The starting design was a 63-residue minibinder that laid two helices across a largely nonpolar face of a Lapillicoccus polyketide cyclase/dehydrase/lipid transport protein. Nothing was measured: all structures and binding outcomes were computed.

Target sequence: MRRTIEVAGPAPVGEVWERYAVVSAWRTWSPPIRHVDATAPRIAPGVTGLVRGPAGVLVTFRVDEVDEERRTWAWEVRSGPVAARLEHGVRVAEGDAGSVTTLTVDGPAAVALVYPEVARIALHRLVAA

Starting binder sequence: DKDELFYLLFVKTFKIIKYLVRKKRAFFSNGGDAESAEDEEEEESLEIARRFRREVDENFLPP

The first helix ran from target Pro31 and Pro32 to Pro81 and Val82, while the second followed the target helix spanning Ala109 to Arg125. Each round modified the best design so far, called the reference. Below, swapped residues are the binder's, and the partners they touched are the target's.

Round 1 swapped phenylalanine 6 to tyrosine, serine 45 to alanine, valine 56 to alanine and aspartate 57 to glutamate. Phe6 had touched Pro31, Pro32, Ile121 and Ala122; the others had met Leu113, Ile121 and Arg120, respectively. The predicted outcome was a loss of affinity. Tyr6 hydrogen-bonded to the Ala122 backbone, but Glu57 lost the salt bridge to Arg120, one possible cost.

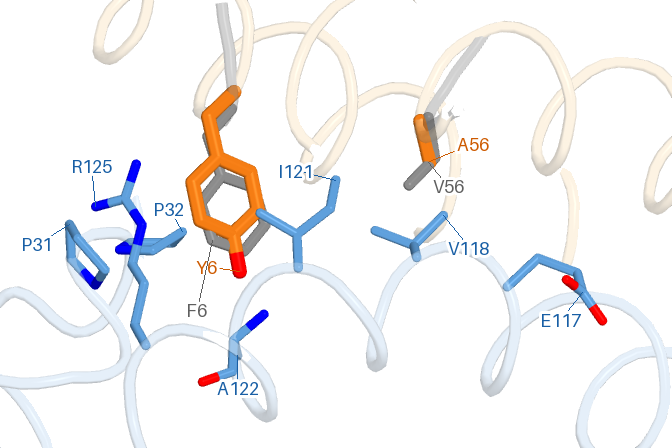
Phenylalanine 6 to tyrosine and valine 56 to alanine near Pro31 and Ile121, with old side chains gray, new ones orange and target residues blue. Here and below, any dashes link polar atoms that lie close in one sampled model; the description keeps to bonds found in a majority of the models.

Round 2 swapped tyrosine 7 to lysine, isoleucine 17 to glutamine, glutamate 41 to isoleucine and leucine 61 to tyrosine. Ile17 had nestled among Val82, Ala110, Val111, Val114 and Tyr115. This binder was predicted to perform like the reference. Gln17 kept only Val82 and Val111, and Ile41 left the interface, so the contacts did not explain the tolerance.

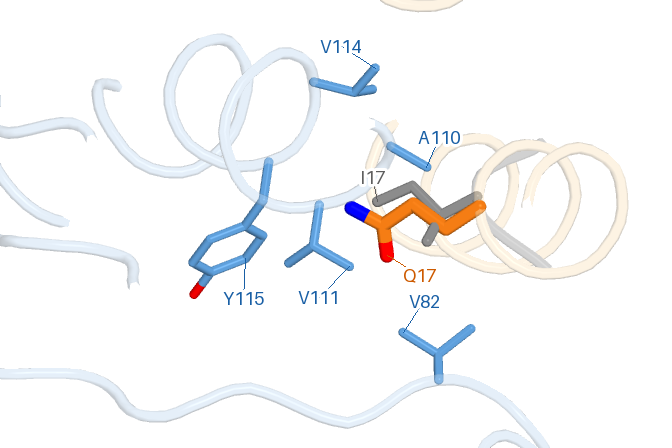
Isoleucine 17 to glutamine, near target Val82 and Val111.

Round 3 swapped tyrosine 7 to glutamate, removing a ring that had rested on Pro31 and Pro32. When this was introduced, modelled binding improved, and the variant became the reference. Glu7 touched Pro32 and Pro54 and formed a salt bridge with Arg34, suggesting that this arginine welcomed a polar partner.

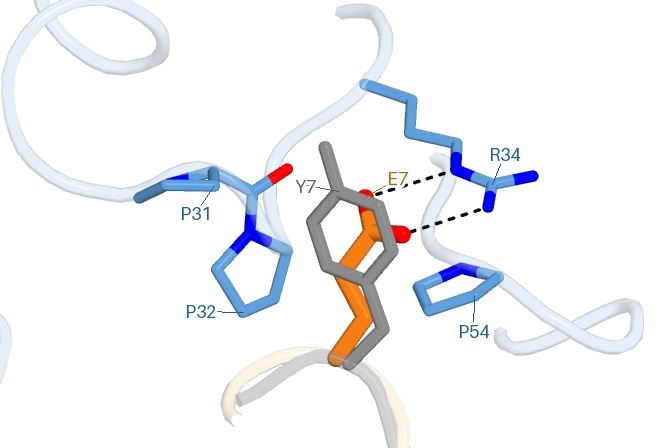
Tyrosine 7 to glutamate, near target Pro32 and Arg34.

Round 4 swapped glutamate 7 to serine, phenylalanine 14 to methionine and glutamate 40 to isoleucine. Glu7 had paired with Arg34, Phe14 had covered Val57 and Ser79, and Glu40 had lacked a stable partner. The variant performed better than the reference in the prediction, and all three swaps were kept. Ser7 hydrogen-bonded to Arg34, Met14 only grazed the target, and Ile40 stayed clear. Position 7 apparently needed no charge, although no single swap could be credited.

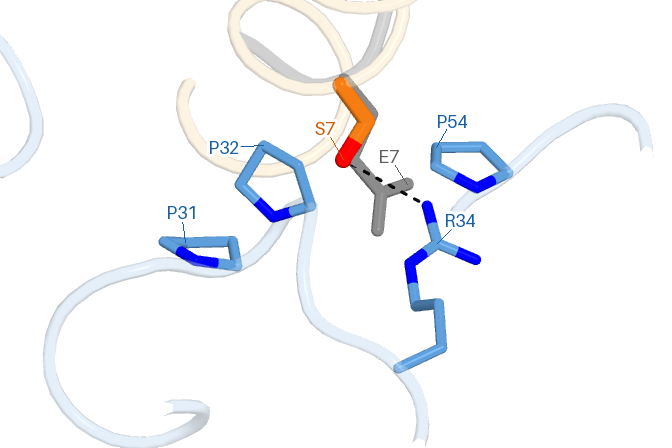
Glutamate 7 to serine, near target Arg34 and Pro54.

Round 5 swapped lysine 18 to alanine. The lysine had hydrogen-bonded to Ser79 and lain along Pro81 and Val82. Computed binding stayed put. Ala18 reached only Pro81, implying that the hydrogen bond contributed little.

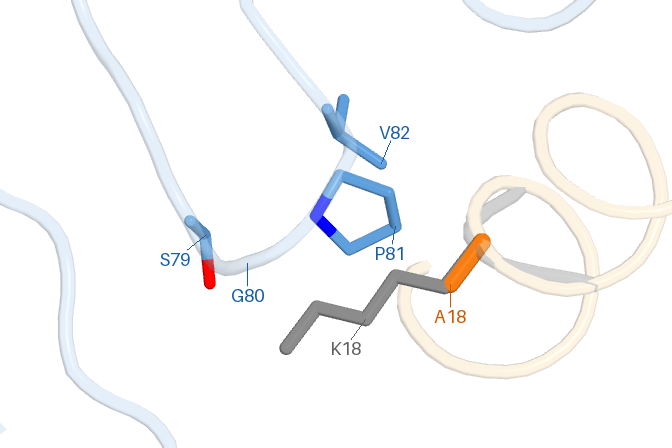
Lysine 18 to alanine, near target Ser79 and Pro81.

Round 6 swapped phenylalanine 10 to histidine, glutamate 42 to aspartate and leucine 61 to tyrosine. Phe10 had spanned Pro32, Pro54 and Val57, while Glu42 had met Met1 and Leu61 had met His124. The interface was predicted to bind far worse. His10 retained only Pro32; a smaller, polar ring probably suited this nonpolar patch poorly, though its effect was not isolated.

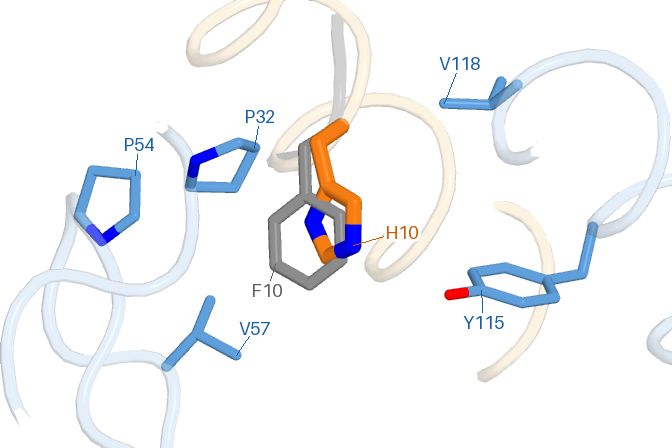
Phenylalanine 10 to histidine, near target Pro32, Pro54 and Val57.

Round 7 swapped proline 63 to glutamine at the binder's tail, which had made no lasting contact. The prediction was essentially unchanged affinity. Gln63 likewise stayed off the target.

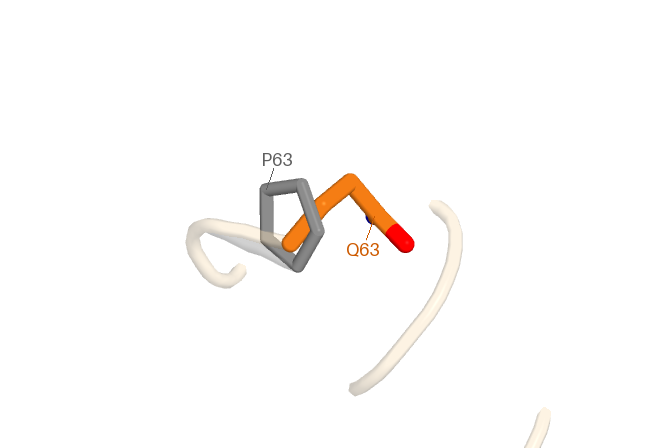
Proline 63 to glutamine, with no target residue close enough to draw.

Round 8 swapped isoleucine 17 to valine, valine 21 to leucine, glutamate 42 to proline and serine 45 to arginine. Ile17 and Val21 had shared Val82, Glu42 had touched Met1, and Ser45 had hydrogen-bonded to the Ala110 backbone. The modelled binder underperformed the reference. Leu21 gained Ala110, but Val17 lost Tyr115 and Pro42 lost Met1. Proline may also have strained the second helix.

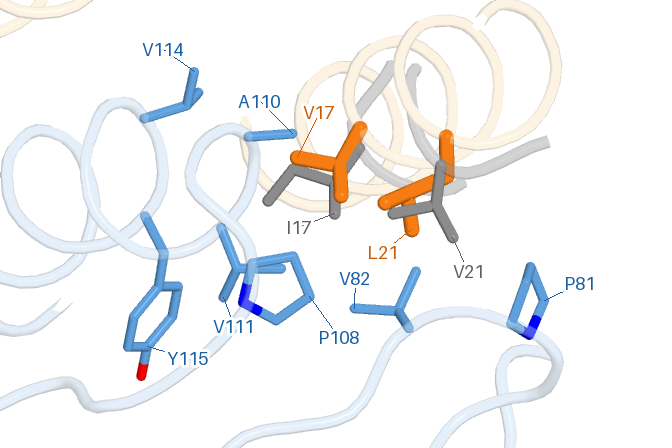
Isoleucine 17 to valine and valine 21 to leucine, near target Val82 and Ala110.

Round 9 swapped serine 7 to tryptophan, isoleucine 17 to leucine, serine 45 to methionine and arginine 53 to leucine. Their partners had included Arg34, Val82, Leu113 and Glu117, respectively. With these introduced, predicted binding declined sharply. The binder shifted, Trp7 lay against Pro32 and Val118, and Leu17 kept only Ala110. Added bulk may have displaced the first helix.

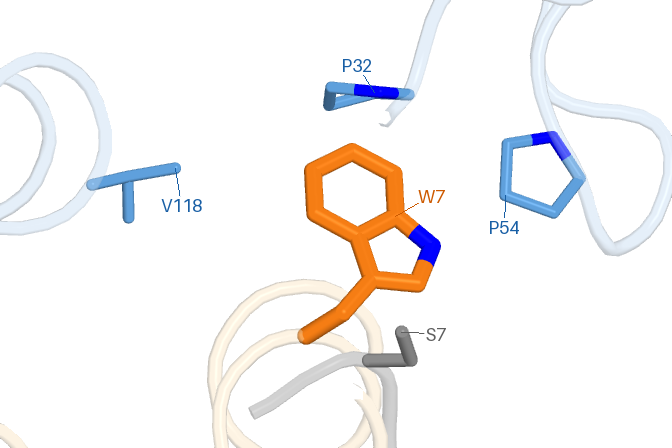
Serine 7 to tryptophan near target Pro32 and Val118, with the old binder overlaid on the new pose.

Round 10 swapped aspartate 3 to asparagine, lysine 18 to arginine and phenylalanine 60 to methionine. Asp3 had formed a salt bridge with Arg125, Lys18 had engaged Ser79, Pro81 and Val82, and Phe60 had covered Ile121. The variant was computed to perform worse than the reference. Asn3 traded the salt bridge for a hydrogen bond, Arg18 lost Val82, and the more flexible Met60 kept Ile121. Any of these could have contributed.

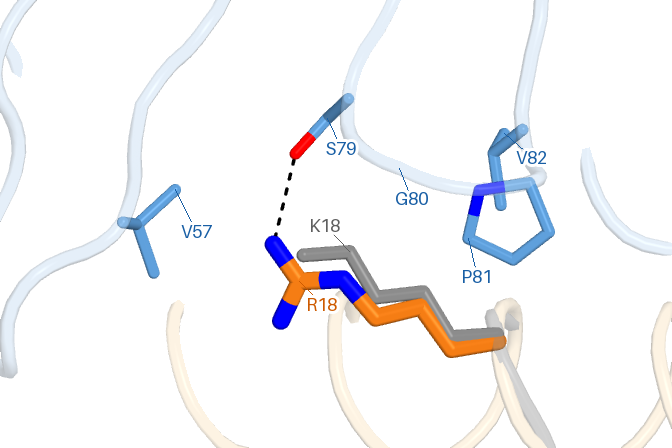
Lysine 18 to arginine, near target Ser79 and Val82.

Round 11 swapped serine 45 to alanine, removing the hydroxyl beside the Ala110 backbone. Expected binding remained level. Ala45 still touched Leu113, so the lost hydrogen bond seemed dispensable.

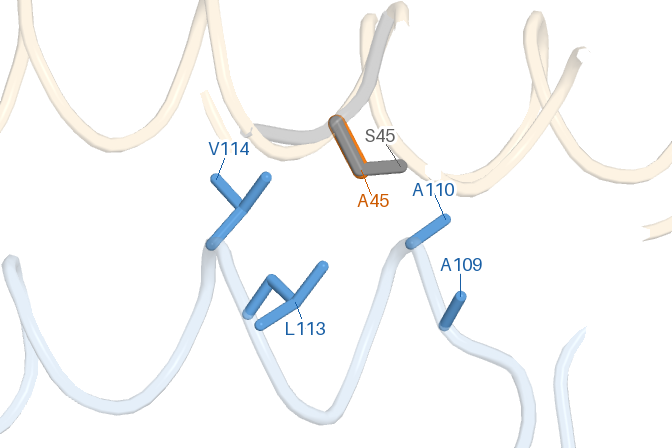
Serine 45 to alanine, near target Ala110 and Leu113.

Round 12 swapped valine 21 to isoleucine, phenylalanine 28 to isoleucine, serine 45 to alanine and proline 63 to glutamine. Val21 had touched Pro81, Val82 and Pro108, whereas Phe28 had lain outside the interface. This variant was predicted to bind better and became the reference. Ile21 kept the same partners, perhaps filling the space more snugly. The swaps at 45 and 63 had been neutral alone, but an indirect effect of Ile28 remained possible.

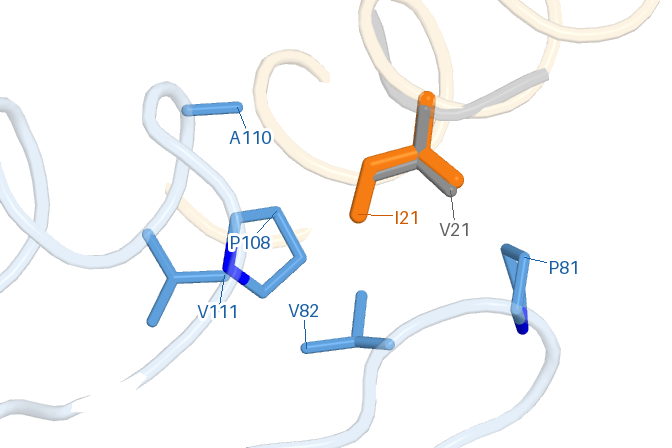
Valine 21 to isoleucine, near target Pro81, Val82 and Pro108.

Round 13 swapped phenylalanine 10 to tyrosine, at the contact with Pro32, Pro54 and Val57. No appreciable change in affinity was predicted. Tyr10 preserved those contacts, consistent with the six-membered ring being what mattered.

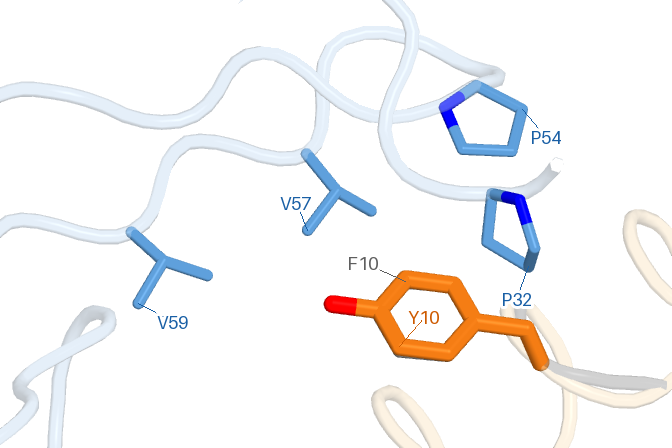
Phenylalanine 10 to tyrosine, near target Pro32, Pro54 and Val57.

Round 14 swapped phenylalanine 6 to asparagine, methionine 14 to valine and arginine 53 to histidine. Phe6 had reached from Pro31 to Ala122, Met14 had brushed Val57, and Arg53 had paired with Glu117 close to target Arg3 and Arg120. The binder matched the reference in predicted binding. Asn6 kept only Pro32 and Ile121, Val14 settled on Val57, and His53 hydrogen-bonded to Glu117 and Arg120. Reduced charge repulsion may have offset lost packing.

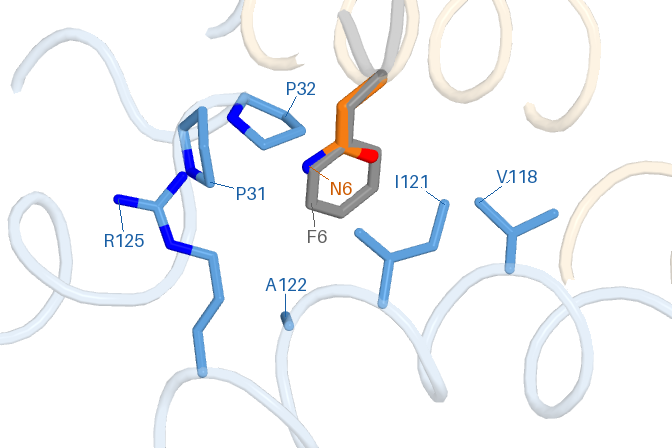
Phenylalanine 6 to asparagine, near target Pro32 and Ile121.

Round 15 swapped lysine 2 to glutamate, arginine 22 to proline and arginine 25 to glutamate. Lys2 had skimmed Arg125, and both binder arginines had leaned on Pro81. Once these were introduced, computed binding fell steeply. Glu2 gained a salt bridge with Arg125, but binder Glu25 and Ile21 lost Pro81. Proline, lacking a backbone amide hydrogen, may have distorted the first helix.

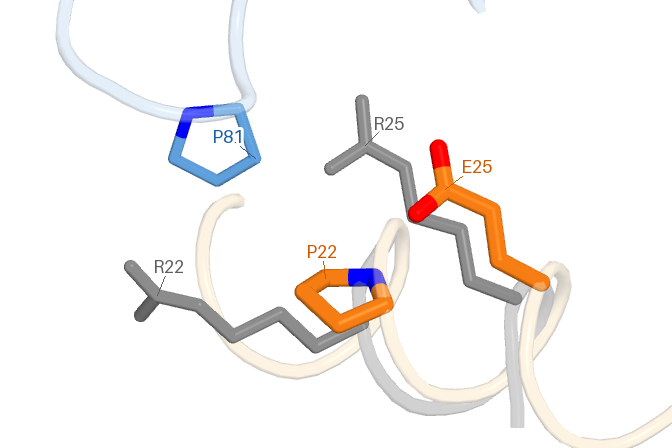
Arginine 22 to proline and arginine 25 to glutamate, near target Pro81.

Round 16 swapped phenylalanine 6 to tryptophan, alanine 45 to glycine, phenylalanine 52 to tyrosine and phenylalanine 60 to methionine. Phe6 and Phe60 had shared Ile121, Ala45 had met Leu113, and Phe52 had covered Val114 and Val118. The variant was predicted to perform far worse than the reference. Contacts largely persisted and offered little explanation; crowding by tryptophan or helix loosening by glycine was conceivable.

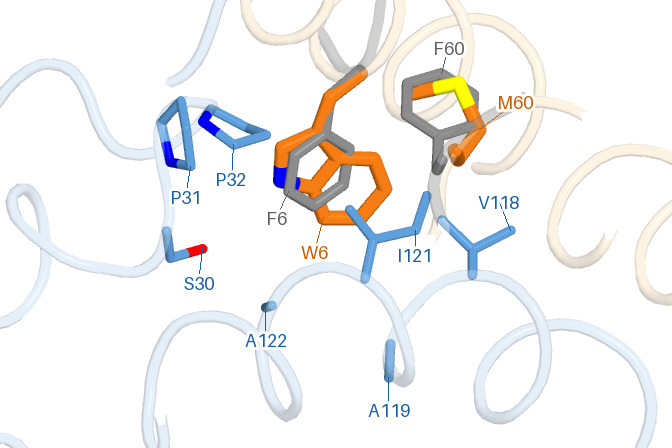
Phenylalanine 6 to tryptophan and phenylalanine 60 to methionine, near target Pro31 and Ile121.

The best design came from round 12 and carried Ser7, Met14, Ile21, Ile28, Ile40, Ala45 and Gln63. It was predicted to bind far better than the start, through a confidently modelled interface.

Final binder sequence: DKDELFSLLFVKTMKIIKYLIRKKRAFISNGGDAESAEDIEEEEALEIARRFRREVDENFLPQ

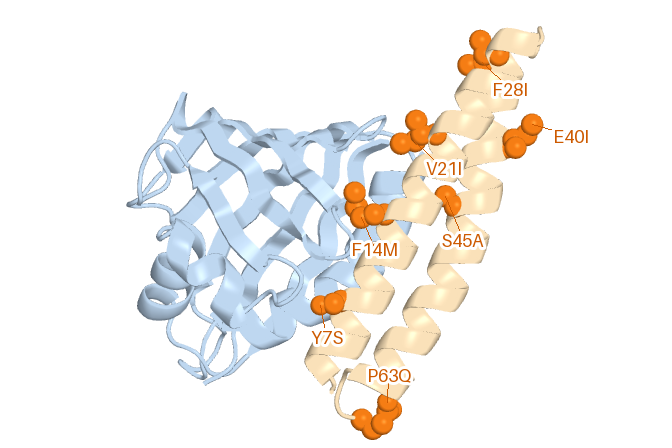
The final complex, with the target pale blue, the binder pale orange and side chains that differ from the start as orange spheres.

Overall, the predictions favored a nonpolar binder face with polar edges. Binder position 10 suited phenylalanine or tyrosine against target Pro32, Pro54 and Val57. Binder Ile17 and Ile21 covered the patch around target Val82, while binder Phe6, Phe52 and Phe60 lined the target helix from Val114 to Ala122, although polar residues at 6 and 17 were tolerated in combinations. At the edges, the favored designs offered glutamate or serine at 7 to target Arg34, kept alanine or serine at 45, and paired binder Asp3 and Asp57 with target Arg125 and Arg120. The predictions disfavored proline or glycine within the helices, tryptophan at 6 or 7, histidine at 10, methionine at 60 and loss of those aspartate salt bridges, though each was seen only alongside other swaps.